The target is a DUF433 domain-containing protein from Cyanophyceae.

Target sequence: MRVAQIVMDYLAYGWSVEEMCRQHPYLTYSEAHATMGYYFDHQEEIDQEIKQEWEQVQESIKESVPSPFYSRMKAKGLL

Starting minibinder sequence: NSEAEKLVKLLILIVLAGELIEKISPKRAERFLRYNLSRALRSYGNVDVDLIRFIASNIDSPFIREIFEEELERFLSQ

Structure prediction before any mutation:
């Protein structure tokens, strides 16, 4: 989904619309502006969806079989 | 340093999540990893780069490790 990618680039890197277009050659200036406008018009909903995804993943980690990475980090006292 | 410890735990949790998501969709895992790693690295004022590089060296998935290292280098280059 191109809209989600543009929004996540903004949230992750703080890119201006100009920088988004440089990083994504097929993205037009008009599309980037429209996407950011859509984000700000629905900001609370979109931010909540991102938060819910993170929470769901954390629950999945608790329910999963520990990976070798998990075990090493726990053994080192980092987790 | 409490901030450095919080960051390390957060980075480890992001990698663990990436491992689970990668099994379902590598494309979704990449978006998740890039977003969350970038935000995590910039959320704390005190960063223990040696410890973060240690975390990277322990990542089993070459896919995840490359993304992790790229986001770390992007952060360090700013």
């Amino acid at each position: 989904m191109r809209v989600a990618q543009i929004v996540m680039d903004y949230l992750a890197y703080g890119w201006s619309v100009e920088e988004m277009c440089r990083q994504h050659p097929y993205l037009t200036y008009s599309e980037a502006h429209a996407t950011m406008g859509y984000y700000f018009d629905h900001q609370e909903e979109i931010d909540q969806e991102i938060k819910q995804e993170w929470e769901q993943v954390q629950e999945s980690i608790k329910e999963s079989v520990p990976s070798p990475f998990y075990s090493r980090m726990k053994a080192k006292g980092l987790l | 340093n409490s901030e450095a410890e919080k960051l390390v735990k957060l980075l480890i949790l992001i990698v663990l999540a990436g491992e689970l998501i990668e099994k379902i969709s590598p494309k979704r895992a990449e978006r998740f990893l890039r977003y969350n790693l970038s935000r995590a690295l910039r959320s704390y004022g005190n960063v223990d780069v040696d410890l973060i590089r240690f975390i990277a060296s322990n990542i089993d998935s070459p896919f995840i490790r490359e993304i992790f290292e790229e986001e770390l280098e992007r952060f360090l280059s700013q």

All structures and effects described here are computed predictions, with no laboratory measurement behind them.

The V15K/A17V variant of the binder is predicted to engage the target far less strongly than the starting design, which remains the current lead. In binder helix 1, V15 originally rests against target F69 and A17 against target V57. A charge beside F69 or added bulk beside V57 could be responsible, but the variant cannot be placed reliably.

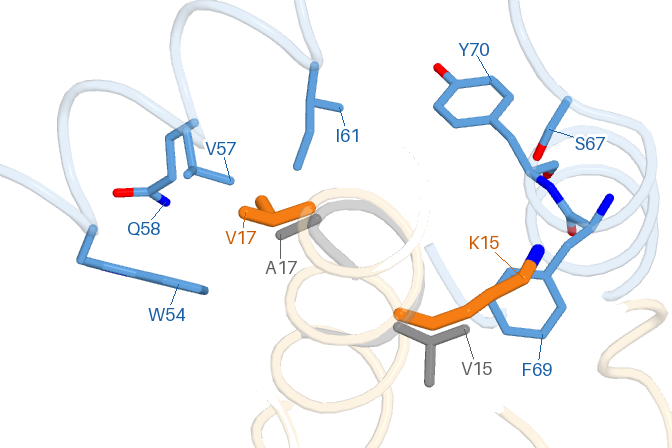
V15K/A17V overlaid on the starting pose near target V57 and F69, with old side chains gray, new ones orange and target residues blue. Dashes in these pictures mark polar contacts in a single prediction; some don't hold up in repeat predictions, and the text doesn't count them.

Under I21L/Y35F, predicted binding is improved, and this variant becomes the current lead. Binder position 21 still meets target V57, while position 35 in helix 2 keeps target M8, L11 and I50. Removing a hydroxyl may suit that nonpolar patch, although neither change is tested alone.

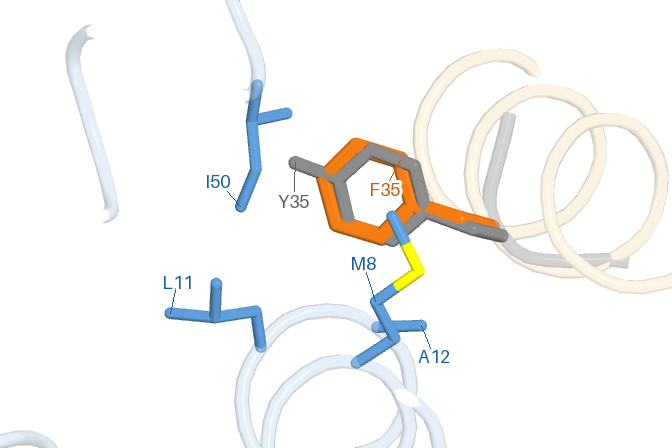
Y35F beside target M8, L11 and I50.

V8F/E19Q appears highly detrimental to predicted binding. In helix 1, F8 loses the contact valine makes with target L78, whereas Q19 retains the hydrogen bond to target S67. A poorly fitting ring or the loss of glutamate's charge may be the cause.

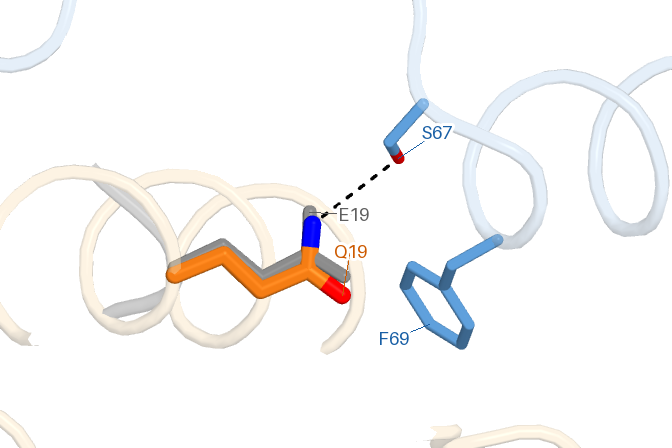
E19Q beside target S67 and F69.

After V15M/L20N, modelled binding deteriorates. Binder M15 still contacts target F69, but N20 only grazes target S60 and I61, against which leucine sits. The polar amide is plausibly a poor substitute for that nonpolar packing.

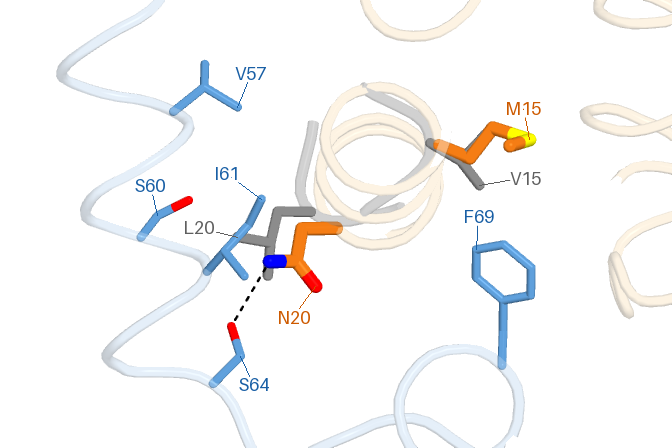
V15M/L20N near target S60, I61 and F69.

The F35Y/R42K variant is expected to engage the target about as strongly as the current lead and is not adopted. Binder Y35 keeps the nonpolar patch and adds target A12. K42, also in helix 2, hydrogen-bonds to the backbone of A12, a residue arginine scarcely reaches. The changes may each be neutral or may offset one another.

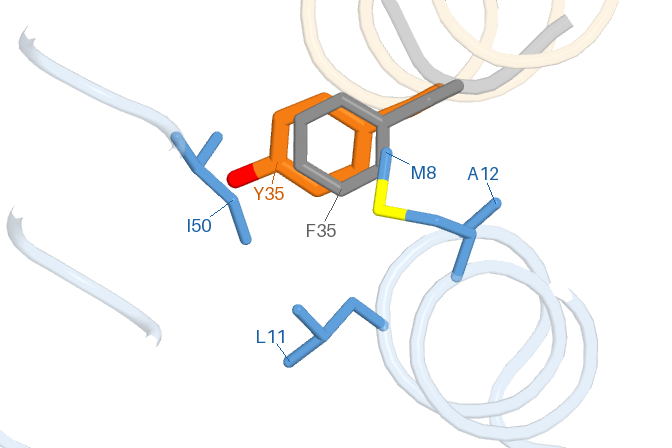
F35Y among target M8, L11, A12 and I50.

Computed binding under D60Q/R74M is impaired. Binder loop residue 60 trades its salt bridge with target R72 for contact with target P68, and binder N58 loses its hydrogen bonds to R72. M74 in helix 4 still meets target Y13, so the disrupted bonding to R72 seems the likelier cause.

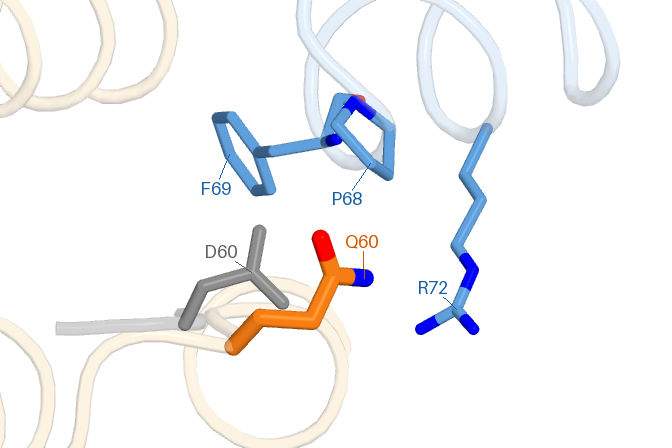
D60Q near target P68 and R72.

L16Y/D60M appears harmful to binding in the prediction. In helix 1, Y16 keeps target I61 and Y70 but exchanges F69 for S67 and a hydrogen bond to the V65 backbone. Uncharged binder M60 gives up the salt bridge with target R72. Either loss could outweigh the new contacts.

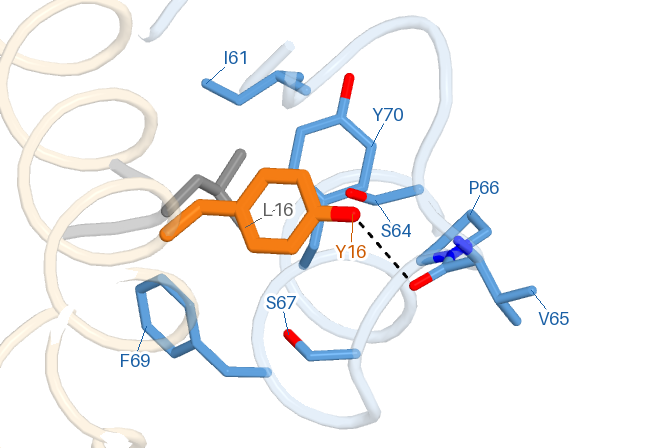
L16Y among target I61, V65, S67, F69 and Y70.

Predicted binding declines after F32Y/I59V. The helix 2 ring at position 32 stays on target W54 but shifts from E53 to V57. Binder loop residue V59 gains firmer contact with target F69, while neighboring N58 loses a hydrogen bond to target R72. These small shifts do not clearly explain the decline.

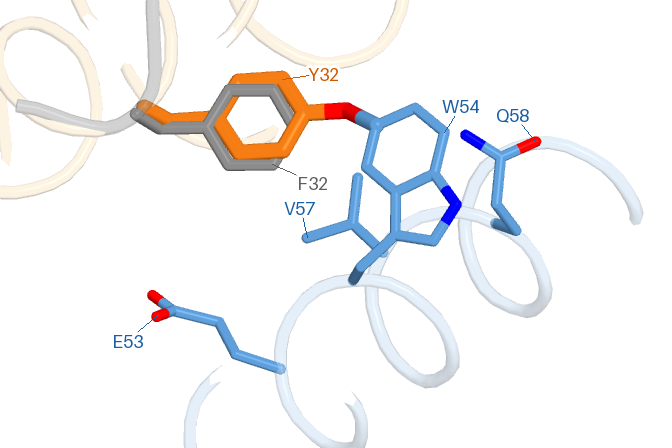
F32Y beside target E53, W54 and V57.

The R31M/I55W variant is modelled to engage the target about as strongly as the current lead, which is retained. Binder position 31 in helix 2 moves from target M8 to M1 and A4. In helix 3, W55 reaches target M73 and L78 as well as F69, but binder L51 and F54 lose their contacts, suggesting that the large ring merely replaces existing packing.

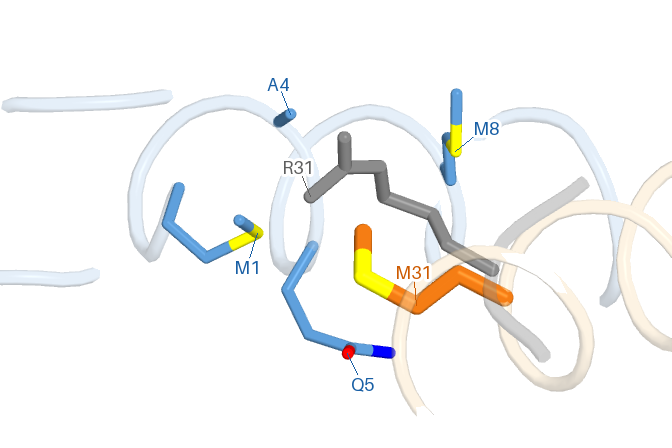
R31M near target M1, A4 and M8.

With D60I/E71I, predicted binding is impaired. Binder I60 lies against target P68, F69 and R72 but cannot form the salt bridge. In helix 4, I71 loses glutamate's hydrogen bond and most of its contact with target Y13. The added nonpolar contact apparently does not compensate.

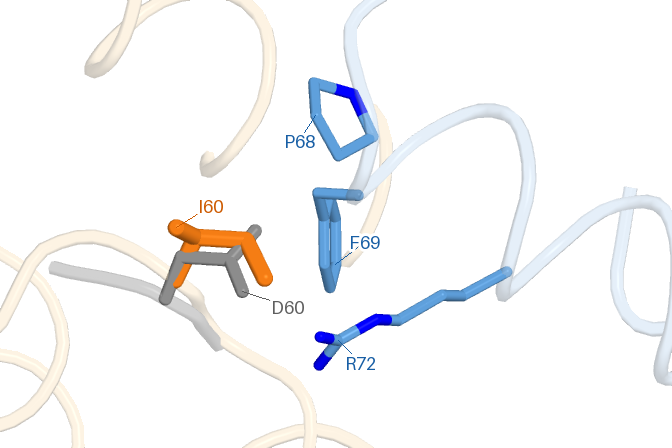
D60I against target P68, F69 and R72.

S38A/N58D appears beneficial to computed binding, and both changes enter the current lead. In helix 2, A38 gives up a hydrogen bond to the target A12 backbone and nestles against A12 and Y13. In helix 3, D58 keeps a backbone hydrogen bond to target R72 and adds a salt bridge to it. The charge pairing, the alanine's fit or both may contribute.

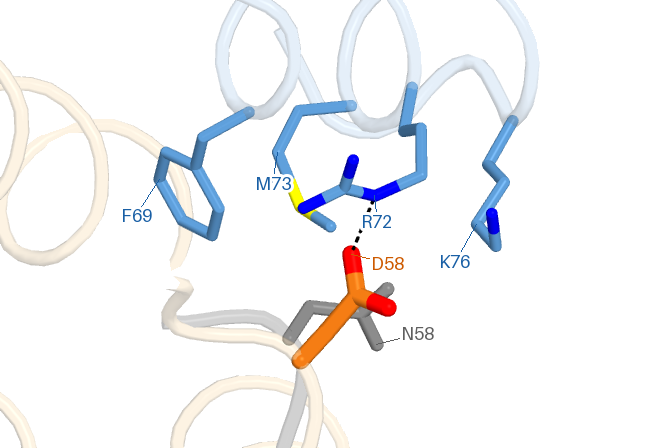
N58D beside target R72 and M73.

Modelled binding deteriorates after L21W/R31Y. Binder W21, like the leucine in the current lead, only brushes the target. Y31 keeps target M8 and adds Q5, but binder N36 loses target W54. The larger rings gain little, and the cause of the decline is unclear.

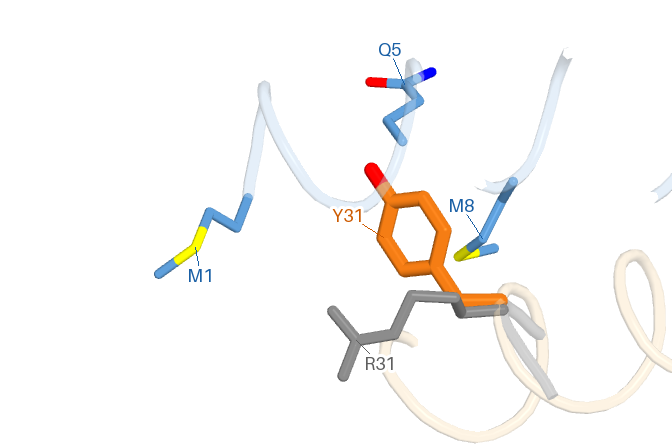
R31Y near target Q5 and M8.

The D58P/R74E variant is predicted to engage the target about as well as the current lead and is not carried forward. Binder P58 loses the salt bridge to target R72 but keeps the backbone hydrogen bond, and E74 largely withdraws from target Y13. Neither lost interaction seems essential, though a new hydrogen bond from binder D60 to the target F69 backbone may compensate.

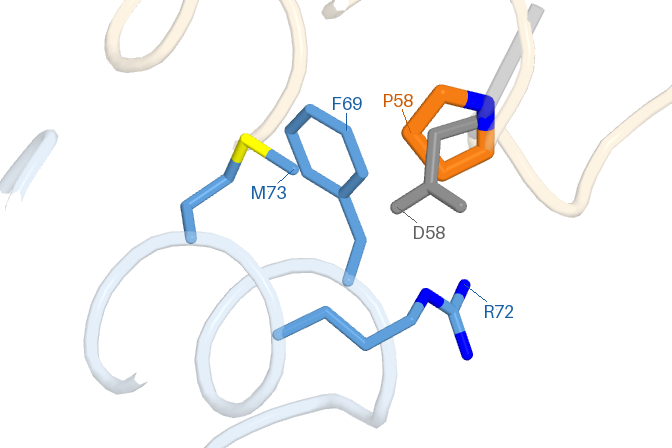
D58P near target F69, R72 and M73.

Expected binding under E19L/F54V is severely impaired. Binder L19 replaces the hydrogen bond to target S67 with packing against F69, and the shorter V54 in helix 3 hardly reaches target K76, which phenylalanine contacts. Both variants that remove E19 fare much worse, hinting that its charge matters, but each carries a second change.

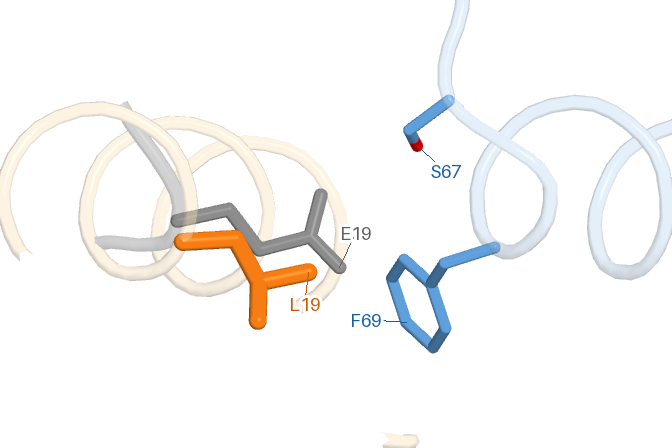
E19L beside target S67 and F69.

L20N/F35L appears detrimental to modelled binding. Binder N20 hydrogen-bonds to target S60 but loses I61, and the smaller L35 no longer reaches target M8. Reduced nonpolar packing is a plausible cause, consistent with the earlier L20N variant.

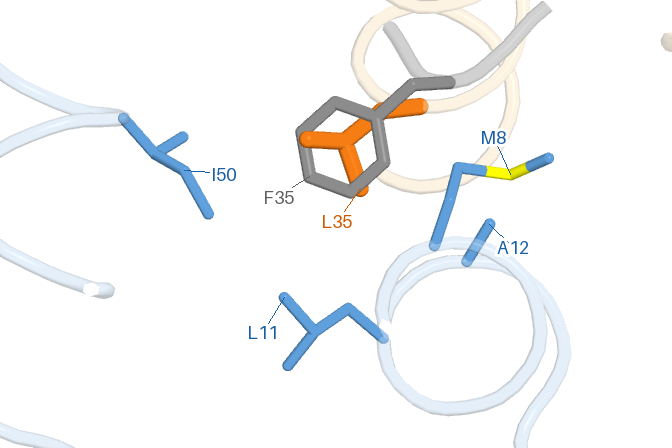
F35L among target M8, L11, A12 and I50.

After L16S/F35Y, predicted binding deteriorates sharply. Binder S16 hydrogen-bonds to the target Y70 backbone but loses I61 and F69, while Y35 retains only target M8. Because F35Y is tolerated alongside R42K, suspicion falls on the small, polar serine or on this particular combination.

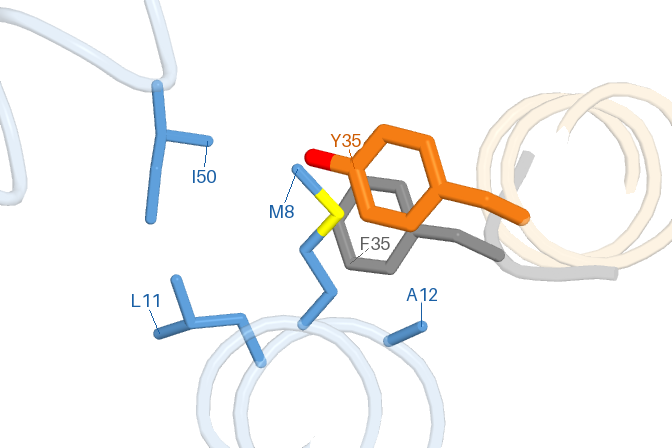
F35Y shown with target M8, L11, A12 and I50.

The A17G/R42K variant is predicted to engage the target more strongly than the current lead and replaces it. Binder G17 gives up most of alanine's contact with target V57. K42 exchanges contact with target Y13 for a hydrogen bond to the A12 backbone, and binder R39 gains one to the target L11 backbone. These bonds may help, but R42K brings no net gain alongside F35Y, so it cannot take sole credit.

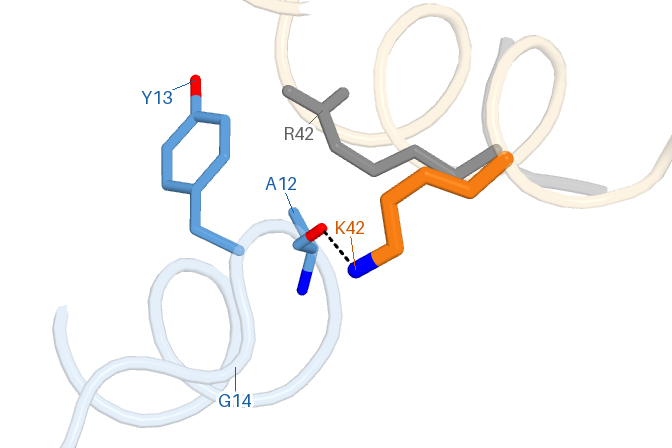
R42K near target A12, Y13 and G14.

The best design overall carries A17G/I21L/Y35F/S38A/R42K/N58D. Its interface is modelled with confidence, and its predicted binding is far better than that of the starting design.

Final sequence: NSEAEKLVKLLILIVLGGELLEKISPKRAERFLRFNLARALKSYGNVDVDLIRFIASDIDSPFIREIFEEELERFLSQ

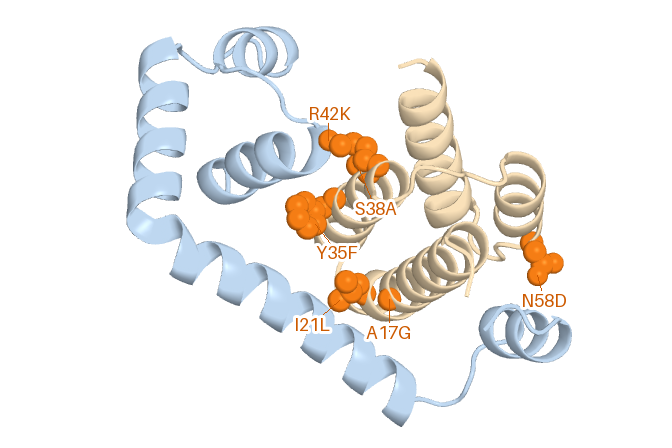
The final complex, with the target pale blue, the binder pale orange and side chains that differ from the start as orange spheres.

For this target, the predictions favor broad nonpolar packing supported by specific polar contacts, although the paired changes leave each position's role an inference. In binder helix 1, they favor aliphatic side chains: V8 against target L78, V15 and L16 around target F69, and L16 and L20 against target I61. The untested binder I12 also contacts F69, while L10 and I14 meet target W54. Phenylalanine suits binder position 32 against W54, position 35 against target M8, L11 and I50, and position 54 against target K76.

Among polar contacts, the predictions favor glutamate at binder position 19 near target S67 and aspartate at 60 paired with target R72, while position 58 accepts aspartate or proline. Near target L11 to Y13, they favor a small residue at binder position 38, with R39 and K42 donating hydrogen bonds to the target backbone. They disfavor removing the acids at binder positions 19 and 60, placing polar groups at 15, 16 or 20, and adding bulk at 8, 15 or 21, even where the variant gains new contacts.